The binder covered a long helix of LptE, a bacterial lipoprotein involved in lipopolysaccharide assembly, along with the loop before that helix and part of the N-terminal region. Along the helix, leucines, alanines and a glycine lay among glutamates and arginines.

Target sequence: MRRAFLKSVAALAGASVLAGCGFKLRGSAQLRFDSAYVDAPDTSLTRELRQTLTSHGKLAEKPELATLRILLEGERRAKAILSLTSAGKVREYRLELRVTLSVLDQAGKSVLNPGEVFVQRDMTYDDQQALAKELEETGLYRAMELDALRQILRRLDTIKLKKPADAAP

Starting binder, a helical protein of 83 residues: LHYFDEIARIIIEEEPGYSKELVGLIVYFMALVFEKHPEYVPEMEALRSVDEIFDFMENVFDEYDDPDLEDLAEFIEYFLAQQ

Predicted starting complex, target first:
Amino acid sequence: MRRAFLKSVAALAGASVLAGCGFKLRGSAQLRFDSAYVDAPDTSLTRELRQTLTSHGKLAEKPELATLRILLEGERRAKAILSLTSAGKVREYRLELRVTLSVLDQAGKSVLNPGEVFVQRDMTYDDQQALAKELEETGLYRAMELDALRQILRRLDTIKLKKPADAAP
Amino acid sequence: LHYFDEIARIIIEEEPGYSKELVGLIVYFMALVFEKHPEYVPEMEALRSVDEIFDFMENVFDEYDDPDLEDLAEFIEYFLAQQ
């Protein structure tokens, strides 16, 4: 890993970099399909998926134009007390993000059976550092969303479609 | 004044264009270093600028092959590219 890479990216942040996805170096998806429609509510996670598909040239604007229909259902977040101090104050929170992923072809046939994507992080809490802990929680949820996106992309990469042109020259 | 609040305040004041999510990821990085690598705490307490904060993060990242810090660095890099 390069010592200067964070400062290099910080210097470029105002210059609008065309390279796109931050997953290129470590988890770049190949996405072995022509196009997909994302059938899901508009959330920060589903916007990230749509942006990733767009950067690969594979987002369909309408389901009838898509080779695949990607469903993200039941997206939910939970924040629960994990532990208390001896004084009865919150010591730790557990943050959770869940969504169910499935994929259909144009005929409505299952290409990827429904499966849960689950991300969990624990966060220490200290009410004497309220500003930092509020910001940390915000950053944690964003990190959890990108982790979920990585899991979604890895599962999409398991999809293998038979190419009709190759089968019927 | 609490130490992590001071880090957050430095970033917000010097880089008002950074999103709350980006500042939050940087604070989370500092929290992980505090928990996992306490030998760095004196250096963390001396940070006074965004440049010093980024230099510190790069030094810690280069010293350790820590998967949790590696993931965070990738996420910070991603959000920096979007700023």
């Amino acid at each position: 890993m390069r010592r200067a890479f964070l400062k290099s990216v910080a210097a470029l942040a105002g210059a609008s970099v065309l390279a796109g996805c931050g997953f290129k170096l470590r988890g770049s998806a190949q996405l072995r399909f022509d196009s997909a429609y994302v059938d899901a509510p508009d959330t920060s996670l589903t916007r990230e998926l749509r942006q990733t598909l767009t950067s690969h040239g594979k987002l369909a604007e309408k389901p009838e134009l898509a080779t695949l229909r990607i469903l993200l259902e039941g997206e939910r977040r939970a924040k629960a007390i994990l532990s208390l101090t001896s004084a009865g104050k919150v010591r730790e929170y557990r943050l959770e993000l869940r969504v169910t992923l499935s994929v259909l072809d144009q005929a409505g046939k299952s290409v990827l059976n429904p499966g849960e994507v689950f991300v969990q992080r624990d966060m220490t809490y200290d009410d004497q550092q309220a500003l930092a802990k509020e910001l940390e929680e915000t950053g944690l949820y964003r990190a959890m969303e990108l982790d979920a996106l990585r899991q979604i992309l890895r599962r999409l990469d398991t999809i293998k479609l038979k190419k009709p042109a190759d089968a019927a020259p | 004044l609490h130490y992590f609040d001071e880090i957050a305040r430095i970033i917000i004041e010097e880089e008002p264009g950074y999103s709350k999510e980006l500042v939050g990821l940087i604070v989370y990085f500092m929290a992980l270093v505090f928990e996992k690598h306490p030998e760095y705490v004196p250096e963390m307490e001396a940070l006074r600028s965004v440049d010093e904060i980024f230099d510190f993060m790069e030094n810690v990242f280069d010293e350790y092959d820590d998967p949790d810090l590696e993931d965070l660095a990738e996420f910070i890099e991603y959000f920096l590219a979007q700023q």

All structures and binding outcomes here were computed predictions, and none was measured experimentally. Each mutant was built on the running best and compared with it, and edits always refer to binder residues.

Asp71Asn removed the charge from a helix 5 residue that formed a salt bridge with target Arg150. The edit was predicted to be neutral and was not kept. The asparagine hydrogen-bonded to target Asp147 and Arg150, which probably compensated for the lost ion pair.

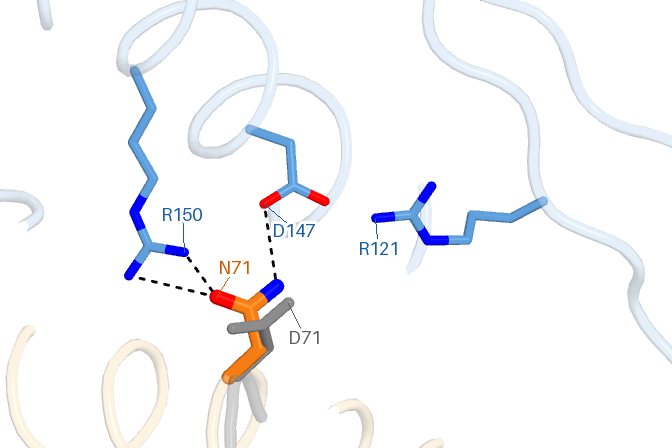
Asp71Asn, with the old side chain gray, the new one orange, and target Arg121, Asp147 and Arg150 blue. Throughout, dashed lines are the polar contacts of just the one model drawn; the text follows the consensus of the predictions, so the two can differ.

Phe75Leu shrank a helix 5 side chain that lay against target Ala143, Leu146 and Arg150. This mutant was predicted to bind better and became the running best. Leucine retained the Ala143 and Leu146 contacts as the binder shifted, although binder Tyr78 lost its hydrogen bond to target Glu48. A smaller hydrophobic group may have let the helices settle together more comfortably.

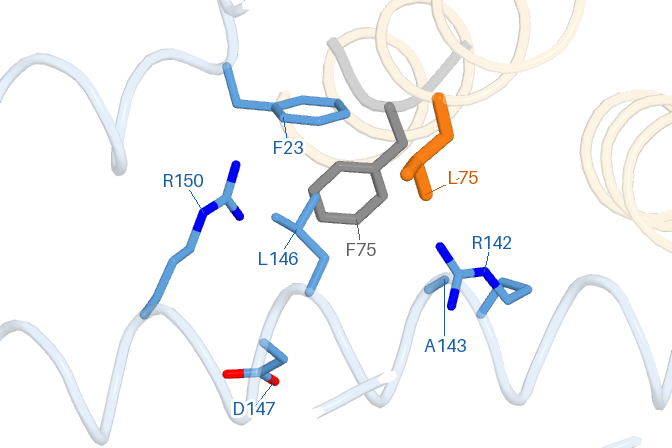
Phe75Leu beside target Ala143, Leu146 and Arg150.

In helix 1, His2Asp replaced a histidine that rested on target Gln128 and hydrogen-bonded to its backbone. It came out behind in the prediction. Aspartate only grazed that loop, presumably being too short and unable to donate a hydrogen bond.

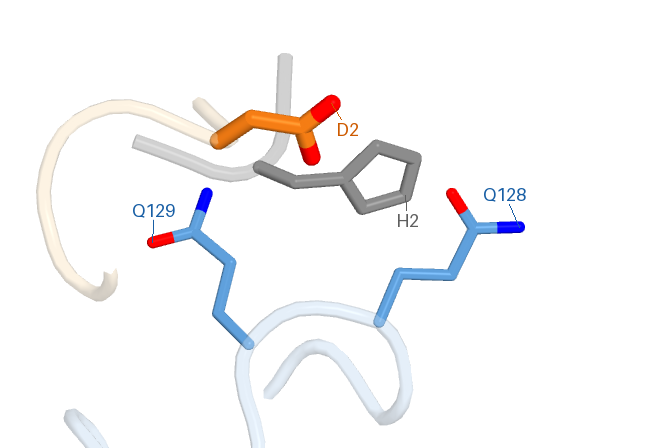
His2Asp near target Gln128 and Gln129.

Glu77Arg reversed a helix 5 charge beside target Phe5 and Leu6. The edit was predicted to be deleterious. Arginine touched target Phe5 and Val9, while binder Asp71 lost its salt bridge to target Arg150, so the cost may have been indirect.

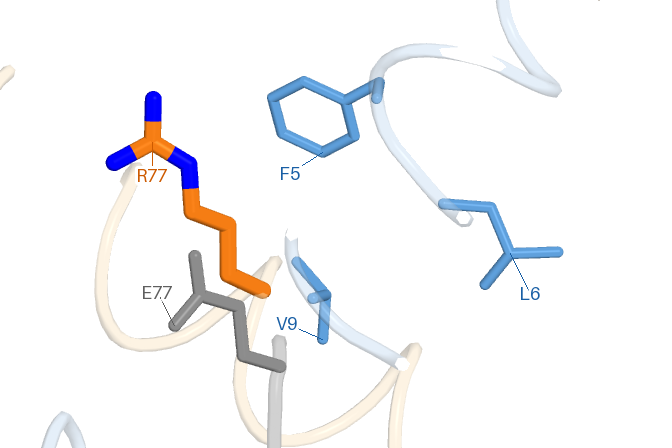
Glu77Arg with target Phe5, Leu6 and Val9.

Glu21Gln/Glu70Lys changed two acids, the first touching target Arg142 from helix 2, the second pairing with target Lys24 from helix 5. The mutant was inferior by the score. Glutamine still touched Arg142, but the new lysine found no lasting partner. Breaking the salt bridge was a plausible cause, though neither edit was tested alone.

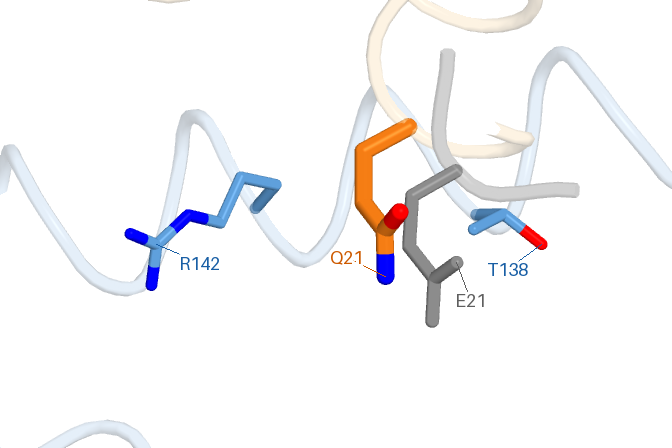
Glu21Gln near target Thr138 and Arg142.

Glu35Gln/Val50Pro altered a helix 2 glutamate that brushed target Thr124 and a helix 4 valine with no stable target contact. The pair came out level in the prediction and was set aside. Glutamine made no lasting contact, while the proline and binder Glu15 reached target Arg3. Those gains may have been offset by binder Asp5 losing its hydrogen bond to target Leu131.

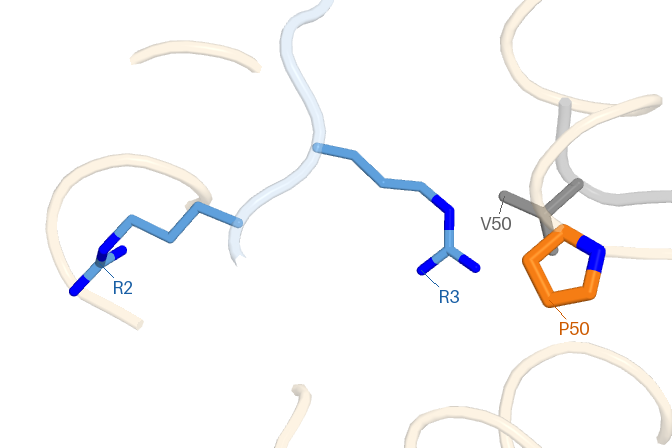
Val50Pro beside target Arg2 and Arg3.

Asp5Ile/Ile76Phe replaced a helix 1 aspartate, hydrogen-bonded to the backbone of target Leu131 and Ala132, and a helix 5 isoleucine lying on target Phe5. This mutant was predicted to bind far worse. The binder shifted, its Ile5 touched only target Gln129, and its Phe76 had no persistent partner. Aspartate had probably capped the start of the target helix, which isoleucine cannot do, though either edit could have contributed.

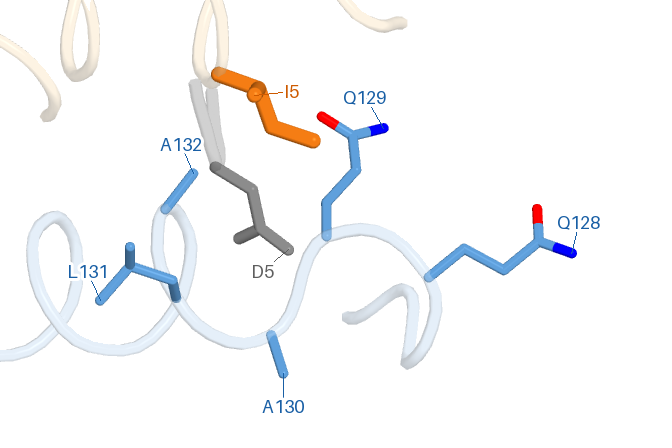
Asp5Ile with target Gln129, Leu131 and Ala132.

Tyr78Thr/Phe79Asn removed two rings from helix 5, the tyrosine hydrogen-bonded to target Gln51 and the phenylalanine against target Arg142. Predicted binding was about unchanged, and the running best stood. Neither new residue held a target contact, but binder Glu21 formed a salt bridge with Arg142 and binder Leu25 leaned on it, perhaps making up the difference.

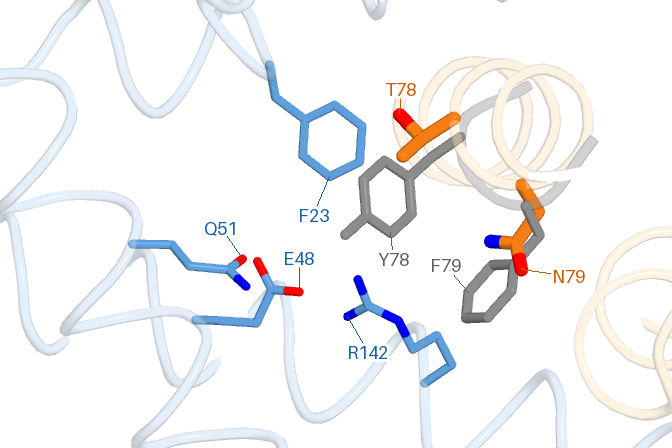
Tyr78Thr/Phe79Asn with target Glu48, Gln51 and Arg142.

Val50Ala trimmed the helix 4 valine that lacked a regular target partner. It was predicted to destabilize the complex. Alanine had no partner either, so local contacts did not explain the result, although elsewhere the bridge from binder Asp71 to target Arg150 disappeared.

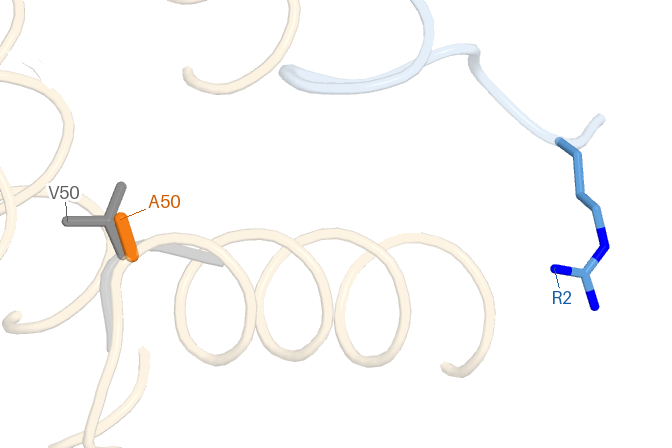
Val50Ala with target Arg2.

Tyr28Phe/Asp71Glu took the hydroxyl from a helix 2 ring on target Glu136 and Leu140, and lengthened the acid paired with target Arg150. The prediction put this mutant behind. Phenylalanine kept both contacts, whereas glutamate switched to target Arg121 and approached the negative charge of target Asp147. Since asparagine had been tolerated here, extra length was a likely problem, but the missing hydroxyl could not be excluded.

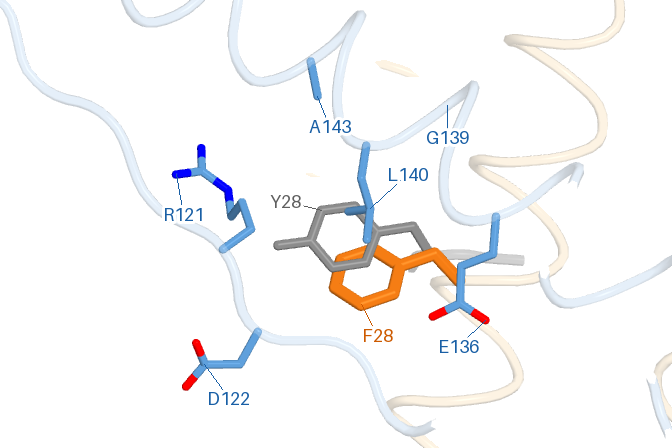
Tyr28Phe beside target Glu136, Gly139 and Leu140.

Lys20Thr shortened a helix 2 lysine that paired with target Glu134 and lay across Leu135 and Thr138. It was equivalent by the score and was not carried forward. Threonine retained only the Thr138 contact, while binder Ala31 gained one with target Glu136. The salt bridge was apparently dispensable.

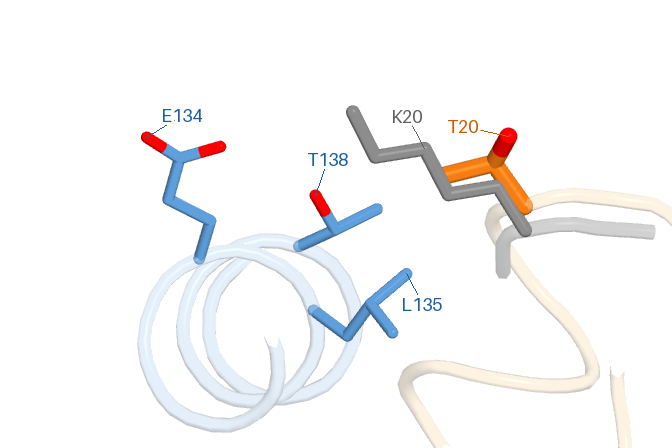
Lys20Thr with target Glu134, Leu135 and Thr138.

Val23Phe/Leu80Trp enlarged a helix 2 residue on target Leu135 and a helix 5 residue on target Arg3, Ala4 and Phe5. The combination was predicted to be strongly deleterious. Phenylalanine stayed on Leu135, which binder Lys20 no longer touched, and tryptophan lay on target Leu6, Val9 and Ala10. One or both rings may have been too bulky for the existing arrangement.

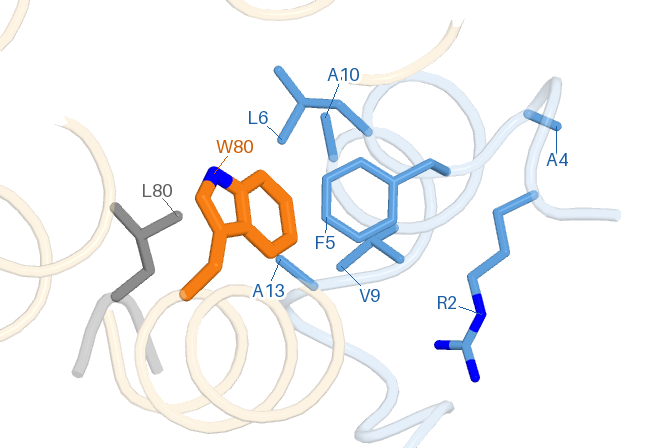
Leu80Trp among target Phe5, Leu6, Val9 and Ala10.

Phe79Glu put an acid in place of the helix 5 ring resting on target Arg142. The mutant came out ahead in the prediction and became the running best. Glutamate formed a salt bridge with that arginine, and binder Tyr78 regained its hydrogen bond to target Glu48. Complementary charge was the likely benefit, consistent with the lack of gain from the mutant carrying uncharged asparagine here.

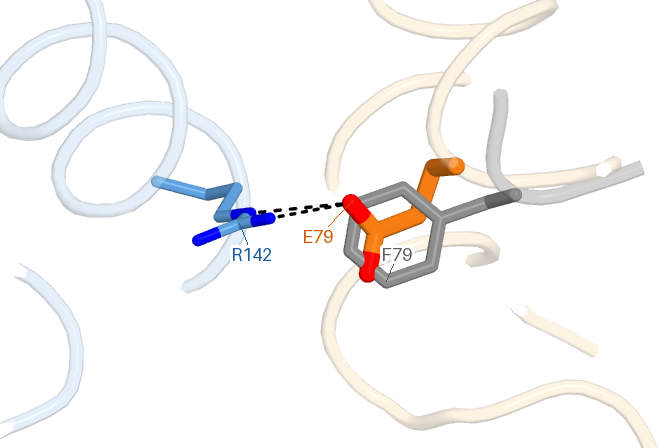
Phe79Glu beside target Arg142.

Ile76His made a helix 5 contact with target Phe5 more polar. It was predicted to bind worse. Histidine, like phenylalanine before it, failed to hold that contact, suggesting that an aliphatic side chain fitted here better than a ring.

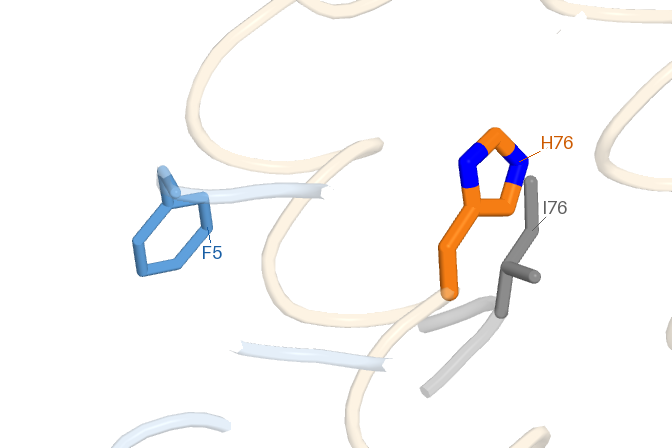
Ile76His with target Phe5.

Leu25Phe/Leu80Lys changed a helix 2 leucine on target Gly139 and Arg142, and a helix 5 leucine that now only skimmed target Phe5. The mutant was far inferior by the score. Phenylalanine extended to target Ala143, lysine made no stable contact, and binder Tyr78 stopped resting on target Glu48. Crowding between the helices was possible, but the two edits' effects could not be separated.

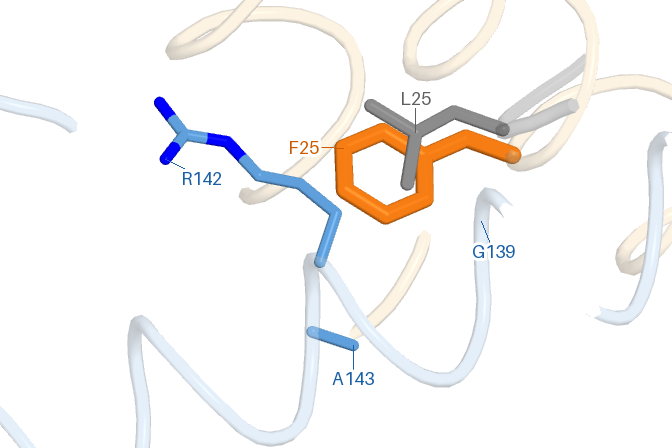
Leu25Phe against target Gly139, Arg142 and Ala143.

Phe61Gln replaced a helix 4 ring that had no consistent target contact. The edit was predicted to be neutral and was not retained. Glutamine just brushed target Leu6, so this position probably contributed little to the interface.

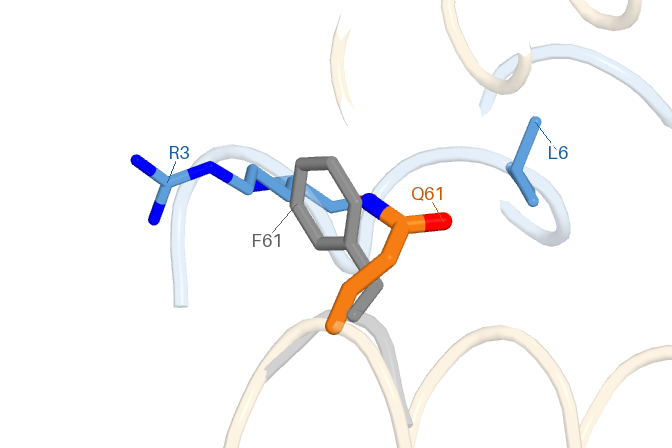
Phe61Gln near target Arg3 and Leu6, with the old binder superimposed on the new pose.

Phe4Leu/Ala73Arg changed a helix 1 ring on target Gln129 and a helix 5 alanine on target Phe5. The pair was predicted to stabilize the complex and gave the new running best. Leucine only grazed target Gln129 and Ala132, and arginine held no target contact. However, binder Val27, Tyr28 and Ala31 gained contacts with target Leu135, Gly139 and Glu136, respectively. Closer seating of helix 2 may explain the gain, which could not be assigned to either edit.

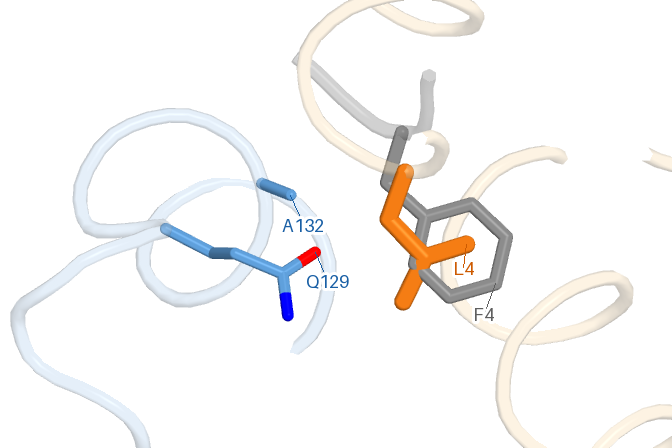
Phe4Leu near target Gln129 and Ala132.

Leu25Asp/Glu74Arg placed a charge where leucine covered target Gly139 and Arg142, and reversed a helix 5 acid that touched target Lys24 and paired with Arg150. It came out far behind in the prediction. Aspartate scarcely reached the leucine's former partners, and arginine turned to target Phe23 and Arg26. Lost hydrophobic packing, the lost salt bridge, or both were probably responsible.

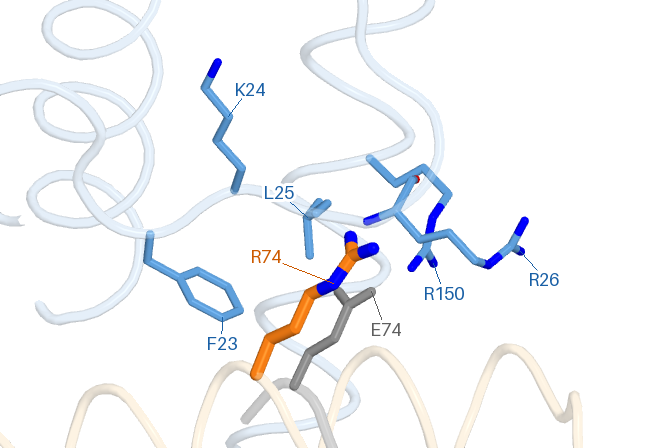
Glu74Arg with target Phe23, Lys24, Arg26 and Arg150.

The best design overall carried Phe4Leu/Ala73Arg/Phe75Leu/Phe79Glu. It was predicted to bind far better than the start, with a confidently modelled interface.

Final sequence: LHYLDEIARIIIEEEPGYSKELVGLIVYFMALVFEKHPEYVPEMEALRSVDEIFDFMENVFDEYDDPDLEDLRELIEYELAQQ

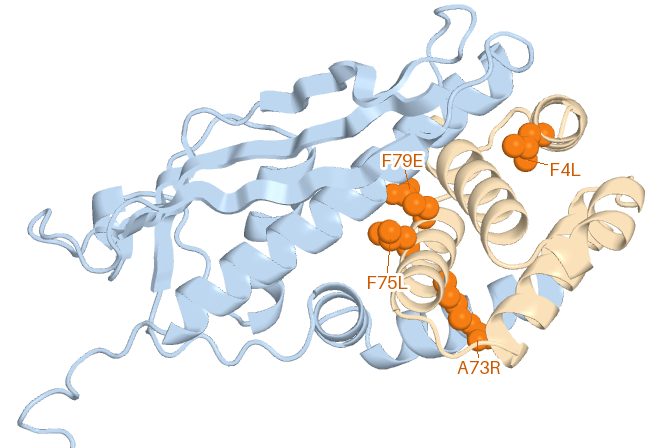
The final complex, with the target pale blue, the binder pale orange, and side chains differing from the start as orange spheres.

The predictions favored a binder that laid close-fitting nonpolar groups along LptE's long helix. Binder Val23, Leu25, Val27, Tyr28 and Leu75 covered the stretch from target Ala132 to Leu146, with leucine preferred to phenylalanine at position 75. Acids suited the neighboring arginines: binder Glu79 paired with target Arg142, and binder Asp71 and Glu74 with target Arg150, although asparagine also served at 71. Near the start of the target helix, the predictions favored keeping binder His2 and probably Asp5, and against target Phe5 they favored the aliphatic Ile76. Binder Leu4 and Arg73 were supported only as a pair.

The predictions argued against aspartate at binder position 2, alanine at 50, histidine at 76 and arginine at 77. With less certainty, because the edits came in pairs, they also disfavored large rings at 23, 25 and 80, a charge at 25, a longer acid at 71, a nonpolar residue at 5, and positive charges at 70, 74 or 80.